Researcher: The target is molybdopterin adenylyltransferase from Actinomycetes: MTGMSEATETGHATESDQASDPLEQDLVGLGRRAVVITSSTRAAAGVYPDRSGPVIVDRVQSWGFSVGAPIVVADGDEFGLALRDVLASEPDLVITTGGTGLTPTDVTPEQTLPLLDRLVPGIAEGMRAAGVAKGVRTAMLSRGLVGISGPSLVVNLPGSRGGVNDGLDVLEPIMGHVLQQLAGGDH

The starting minibinder is: MKPFKDLTSEERQERTKELALRFFKENGLPGGFAEAYDAFFDEIDADDDYDDFDYDDFPYEDLV

Co-folded model of the target and the binder:
């Protein structure tokens, strides 16, 4: 084994002195809880499965958050009630998908807004800009909001795979700063 | 053929309906509509051309 004497001694002492996986301890979501809500009338009715929510859950789990299966509800008032119930449990992060377009049933932003204490419009604009930069001009049509409700960051994502991934890509590098600020930490 | 992202809303719905009908004809509905839907989107999601398709825009009523 190349470098056995040096690697073994260094590796043994280093591994013994560091009992935990450093990457696992550095995950921003460790000890934090997230909830994913899918707003889709047809998925909630069982017409077809939710394809957006699981993608979000997998990504948020990769950040270290504790997160359950997506909550799948119909567009409109049922979404609003579900969001209110979720926020009452004070998660660190709530991500929604669906209902951000221009049709009459796309009311996720209107159901979300009354529950927010403050908007964080730069994140929402950043998510739309990421889609436009990739050549998806219709990303500008998403009316999704990002804001704060008590201890929670609330994020509305669109219902497309690309829009979901674009939003998550924007969130990932800033999530640690968000959580630190919400906890009242130094910036 | 125009990329999906360059289609109008009407063109997107027609393209999706045509793709779905062709897929269902070629593969059948072995576990019912929900399983066929997932199999269809497993293929569609592998194609970056359809990255901006909103799953709630799926033209279910036109296909049933």

Modeller: The structures and binding effects here are all computed, so experiments might show something different.

Researcher: What do Phe33→Thr and Tyr60→Ile, both in binder loops, do?

Modeller: Predicted binding is much stronger, and this design becomes the baseline. Ile60 keeps the tyrosine's contact with target Arg42 but trades target Val47 for Tyr48. Position 33 only grazes the target either way. In the binder's second helix, Tyr37 shifts from target Pro49 and Arg51 toward Val47, and Phe41 gains target Tyr48. Smaller side chains may let this hydrophobic cluster settle better, though neither change can be credited alone.

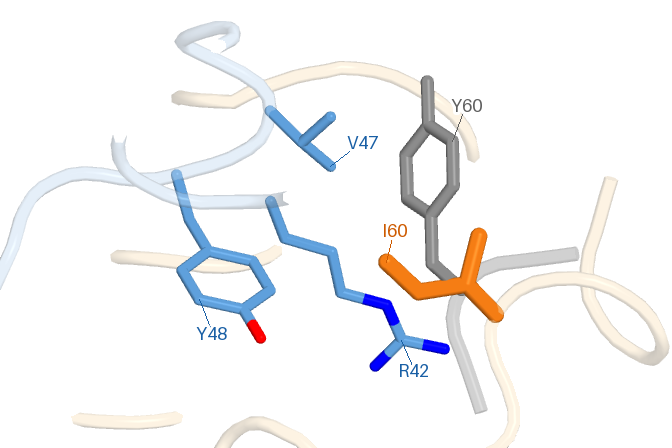
Tyr60→Ile beside target Arg42, Val47 and Tyr48, with the old side chain gray, the new one orange and target residues blue. Here and below, any dashes link polar atoms that lie close in one sampled model; the text follows the consensus of the predictions, so the two can differ.

Researcher: What about Arg12→Lys in the first helix with Asp56→Glu in a loop?

Modeller: Predicted affinity is lower than the baseline's. Glu56 keeps the aspartate's hydrogen bonds to target Ser40, Tyr48 and Arg42, and remains near the like-charged target Asp75. Target Thr138, however, loses both its light contact with position 12 and its hydrogen bond to binder Asp52, which may explain the decline.

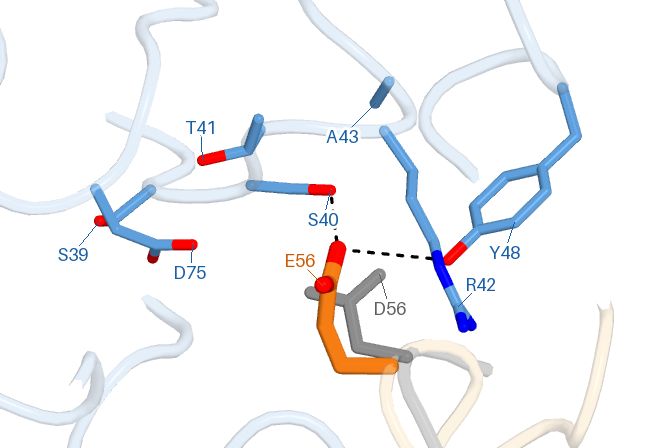
Asp56→Glu among target Ser40, Arg42, Tyr48 and Asp75.

Researcher: And the loop changes Tyr50→Thr and Phe58→Met?

Modeller: They are predicted to be tolerated, with binding about level, and are not carried forward. Position 50 still just brushes target Arg161. Position 58 keeps its backbone hydrogen bond to target Arg42, which plausibly needs no aromatic ring.

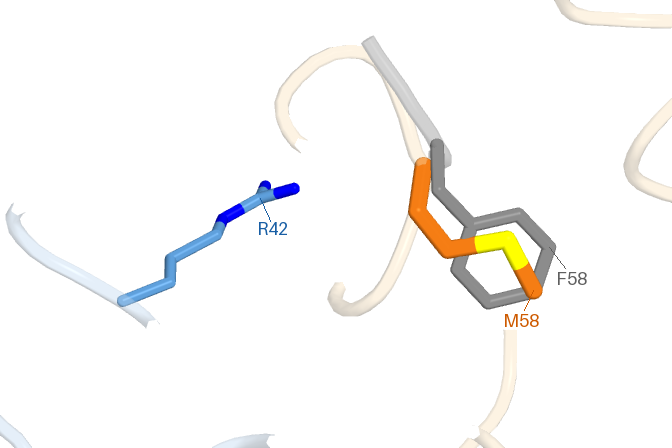
Phe58→Met next to target Arg42.

Researcher: How does Asp38→Trp in the second helix fare with Glu61→Phe near the C-terminus?

Modeller: The pair is predicted to be severely damaging. In the baseline, Asp38 rests against target Pro49 and forms a salt bridge with target Arg51, while Glu61 pairs with target Arg42. The variant cannot be placed reliably, but uncharged aromatics cannot supply either salt bridge, a likely cause.

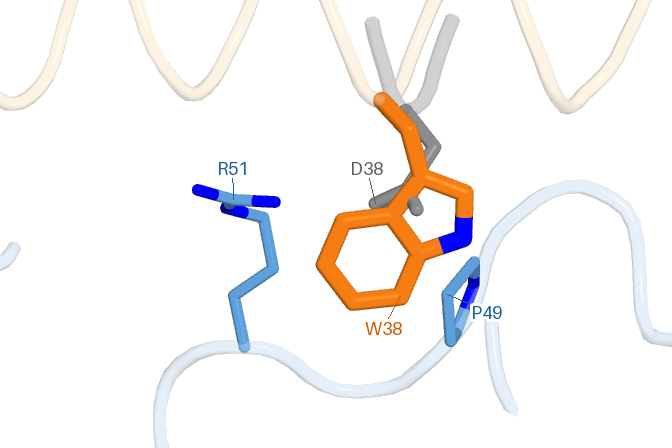
Asp38→Trp beside target Pro49 and Arg51.

Researcher: What happens with Ala34→Ile in the second helix and Ile60→Tyr?

Modeller: Predicted binding is weaker. Ile34 presses on target Gly46, which alanine only skims, and Tyr60 returns from target Tyr48 to Val47. That fits a preference for isoleucine at 60, although added bulk at 34 could also be responsible.

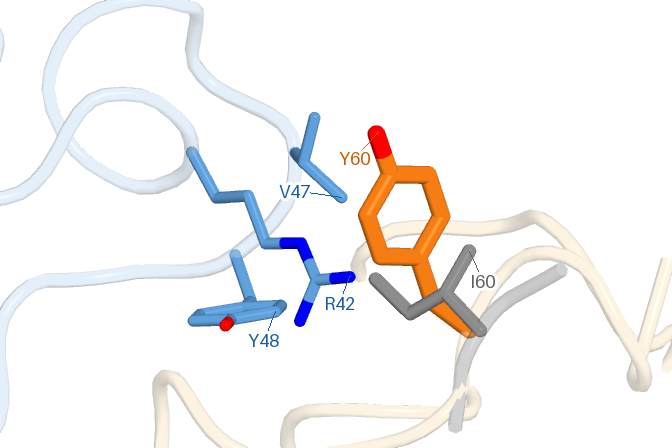
Ile60→Tyr with target Arg42, Val47 and Tyr48.

Researcher: What about Phe41→Tyr with the loop change Asp54→Lys?

Modeller: Predicted affinity is far lower, and no dependable binding arrangement emerges. In the baseline, Phe41 lies against target Tyr48 and Arg51, and Asp54 against target Gly159. The added hydroxyl may fit poorly, or lysine may be repelled by this arginine-rich surface.

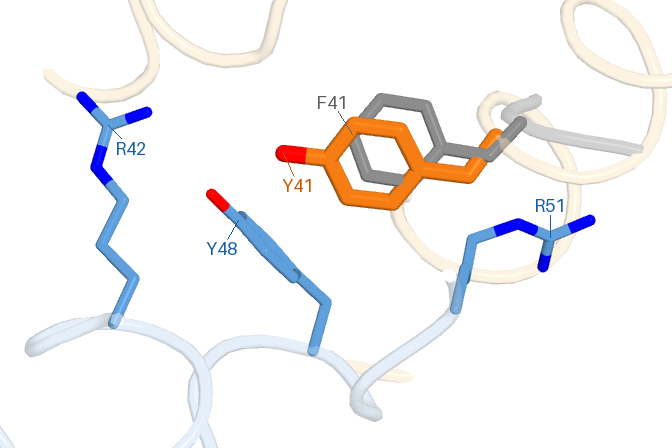
Phe41→Tyr, overlaid on the baseline's pose, with target Arg42, Tyr48 and Arg51.

Researcher: And Phe41→Gln with the loop change Asp52→Thr?

Modeller: This design has much weaker predicted binding. Gln41 still reaches target Tyr48 and Arg51 and adds Pro49, but binder Tyr37 loses target Tyr48, and binder Phe58 and Ile60 lose contacts with target Arg42. Thr52 stays against target Val136 without the aspartate's hydrogen bond to target Thr138. Both replacements at 41 are consistent with a need for a wholly nonpolar ring, though neither isolates it.

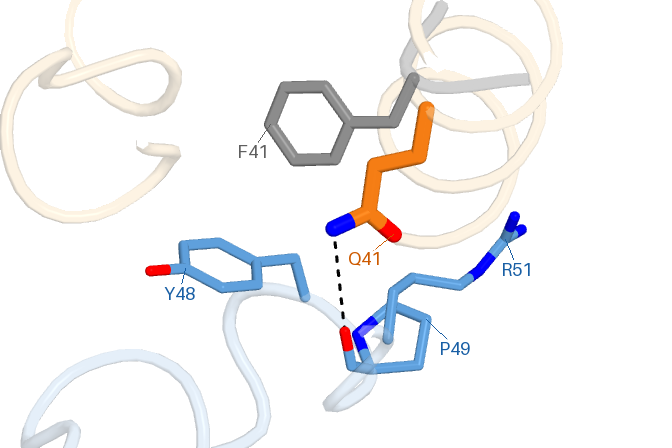
Phe41→Gln against target Tyr48, Pro49 and Arg51.

Researcher: What do Lys5→Tyr, near the N-terminus, and Ala34→Val do?

Modeller: They are predicted to be damaging. Tyr5 adds target Gly135 to the lysine's contact with target Val136, and Val34 remains at the fringe of the interface. Binder Tyr37 loses its packing against target Tyr48, which may outweigh the added contact.

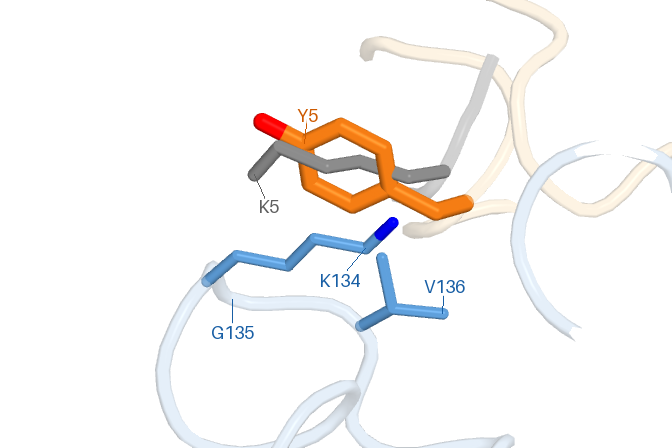
Lys5→Tyr near target Lys134, Gly135 and Val136.

Researcher: How about Ala34→Gln and Tyr37→Ala, both in the second helix?

Modeller: Predicted affinity is much lower, with the binder's position uncertain. Alanine lacks the ring that Tyr37 lays across target Val47 and Tyr48, so lost hydrophobic packing is a likely reason. Glutamine may contribute, since every design that enlarges Ala34 fares worse.

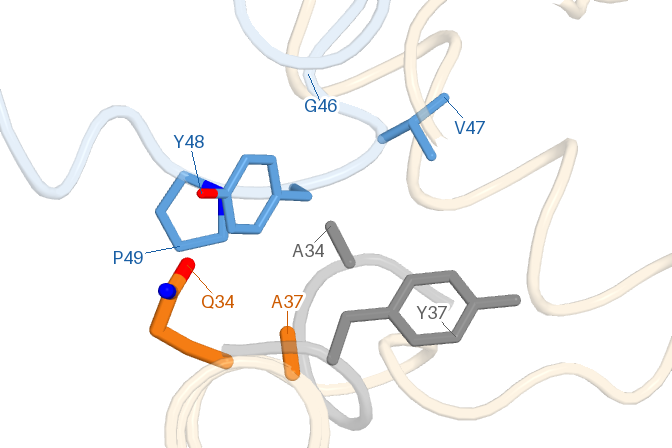
Tyr37→Ala and Ala34→Gln beside target Gly46, Val47, Tyr48 and Pro49.

Researcher: And the loop changes Asp47→Gln and Phe58→Asp?

Modeller: Together they are predicted to be very damaging. In the baseline, Asp47 and Phe58 make backbone hydrogen bonds with target Arg161 and Arg42, respectively. Such bonds can survive a side-chain swap, and the variant has no reliable placement, so the contacts do not explain this result.

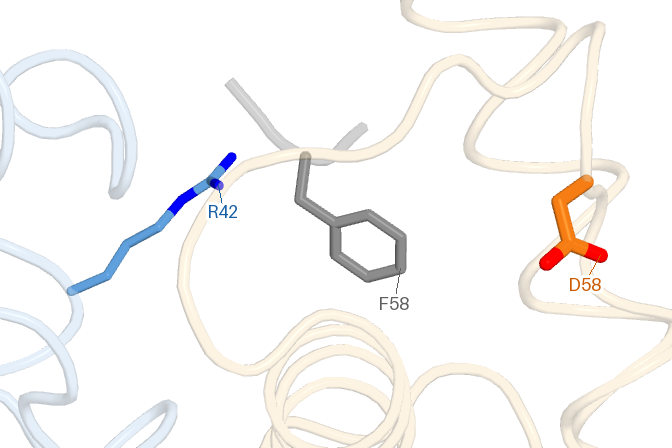
Phe58→Asp, overlaid on the baseline's pose, beside target Arg42.

Researcher: What comes of Lys5→Thr with Asp42→Tyr in the second helix?

Modeller: Predicted binding is far weaker, and the new contacts are uncertain. Binder Lys5 ordinarily touches target Val136, and binder Asp42 forms a salt bridge with target Arg51. Tyrosine removes that negative charge, plausibly the larger cost.

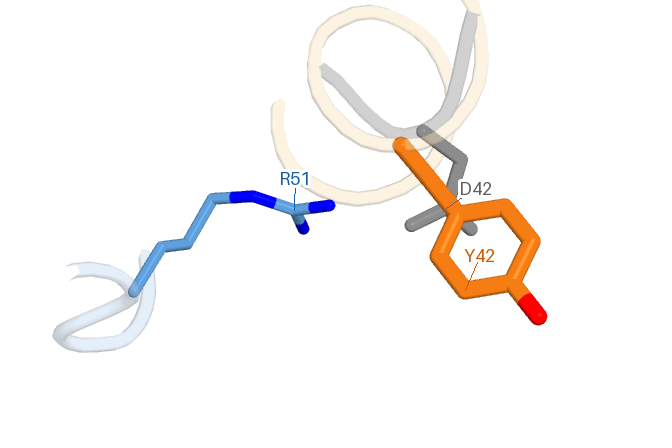
Asp42→Tyr, superimposed on the baseline's pose, near target Arg51.

Researcher: What about Asp45→Glu, also in that helix, with Ile60→Leu?

Modeller: Predicted affinity is much lower, conservative as both changes are. Glu45 retains the bonds to target Arg51 and Arg161, while Leu60 moves from target Tyr48 to Val47. Binder Glu61 loses its salt bridge to target Arg42, and binder Asp47 its hydrogen bond to target Arg161. Side-chain length and branching may matter for positioning these neighbours.

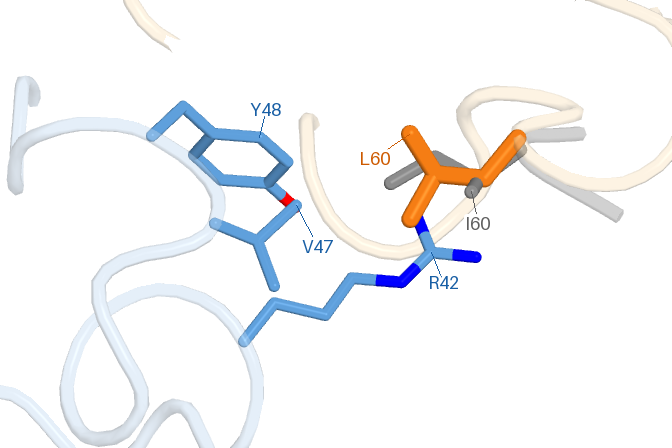
Ile60→Leu among target Arg42, Val47 and Tyr48.

Researcher: How do Lys5→Ser and Ile60→Asp fare?

Modeller: They are predicted to be strongly damaging. Asp60 gains a salt bridge to target Arg42, but binder Glu61 loses its own, so one ion pair seems merely to replace another. Meanwhile position 60 gives up target Tyr48, and Ser5 no longer reaches target Val136.

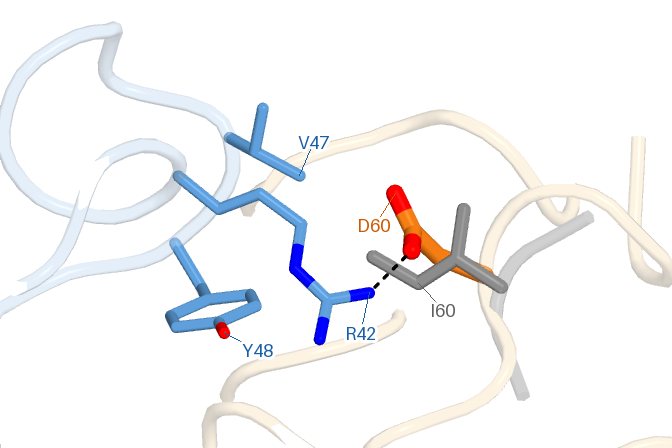
Ile60→Asp with target Arg42, Val47 and Tyr48.

Researcher: And Asp42→Lys with the loop change Phe53→Tyr?

Modeller: Predicted binding is much weaker. Lys42 hardly meets target Arg51, replacing a salt bridge with probable repulsion, and binder Asp38 loses its backbone hydrogen bond to that arginine. Either ring at 53 only skims target Ser160 and Arg161, which makes the charge reversal the likelier cause.

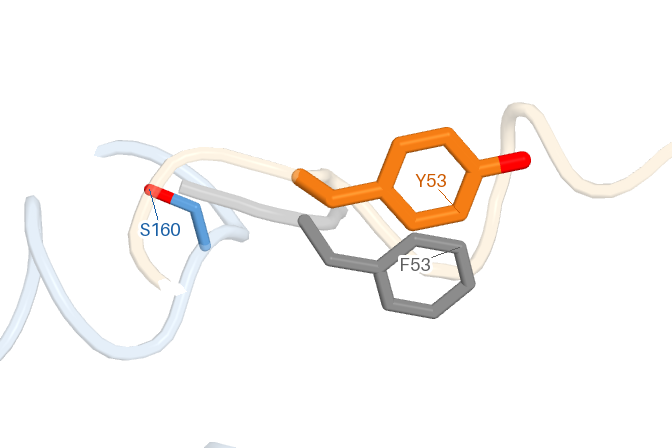
Phe53→Tyr near target Ser160.

Researcher: What do Tyr37→Phe and Phe53→Lys do?

Modeller: Predicted affinity is far lower, with no trustworthy bound structure. Phenylalanine could in principle cover target Val47 and Tyr48 as Tyr37 does, and Phe53 has little target contact, so the cause is unclear. The lost hydroxyl could matter, as could a positive charge near target Arg161.

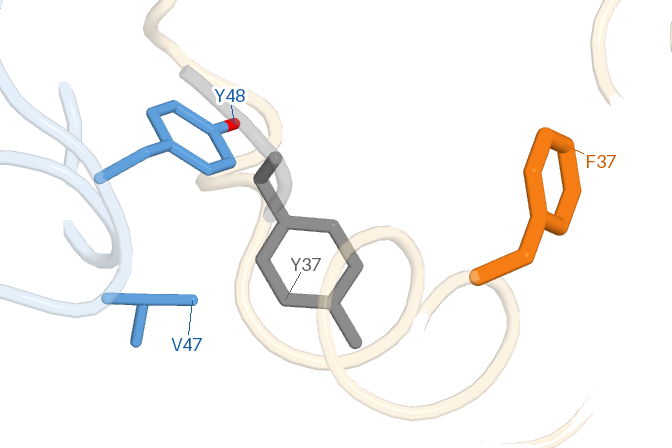
Tyr37→Phe, overlaid on the baseline's pose, beside target Val47 and Tyr48.

Researcher: What about the loop changes Asp48→Pro and Asp54→Phe?

Modeller: They are predicted to be advantageous, and this design becomes the baseline. Phe54 covers target Ser160 as well as Gly159, which the aspartate already touches. Pro48 gives up a faint contact with target Arg161. Binder Asp45 and Asp51 gain packing against target Arg161 and Gly162, respectively, although binder Ile60 leaves target Tyr48. A flat ring may suit the exposed backbone around glycine, and proline may stiffen the loop, but their effects cannot be separated.

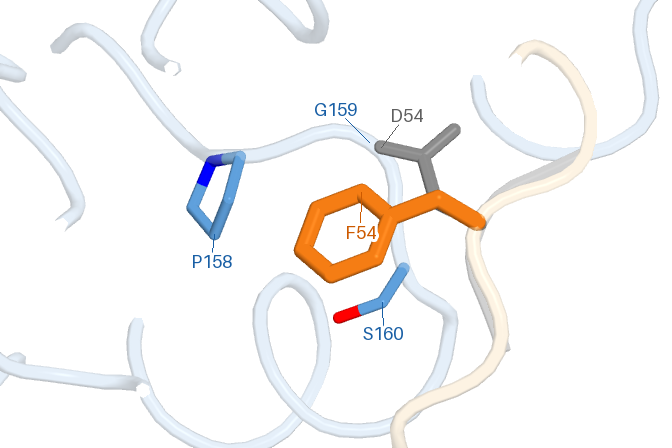
Asp54→Phe against target Pro158, Gly159 and Ser160.

Researcher: Which design is best overall?

Modeller: The one carrying Phe33→Thr, Asp48→Pro, Asp54→Phe and Tyr60→Ile, whose predicted binding is much stronger than the starting design's: MKPFKDLTSEERQERTKELALRFFKENGLPGGTAEAYDAFFDEIDADPDYDDFFYDDFPIEDLV

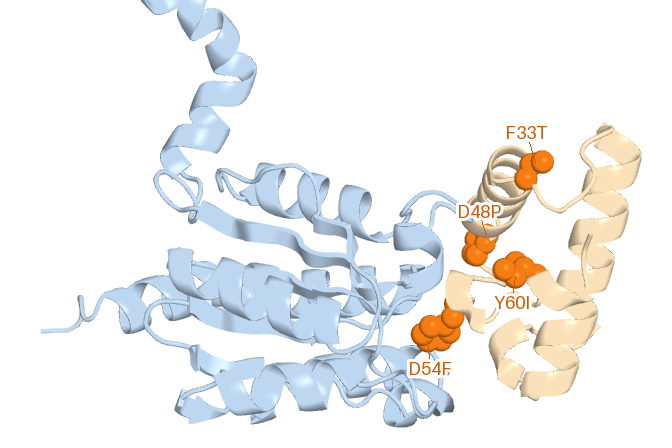
The final complex, with the target pale blue, the binder pale orange and side chains that differ from the start as orange spheres.

Researcher: What does this target want from a binder?

Modeller: The predictions favor acidic side chains facing its arginines: binder Asp38, Asp42 and Asp45 around target Arg51, with Asp45 also reaching target Arg161, and binder Glu61 at target Arg42. Binder Asp52 adds a hydrogen bond to target Thr138, while binder Tyr55, Asp56 and Phe58 form a hydrogen-bond network with target Ser40, Arg42 and Tyr48.

They also favor closely fitted packing: binder Tyr37 and Phe41 around target Tyr48, isoleucine at 60 against target Arg42, and phenylalanine at 54 over target Gly159 and Ser160, accompanied by proline at 48.

Because the changes come in pairs, preferences at single positions remain inferences. With that caution, the predictions argue against removing the binder's salt-bridging acids, lengthening Asp45, adding lysine near the target's arginines, enlarging Ala34, or altering the rings at 37 and 41.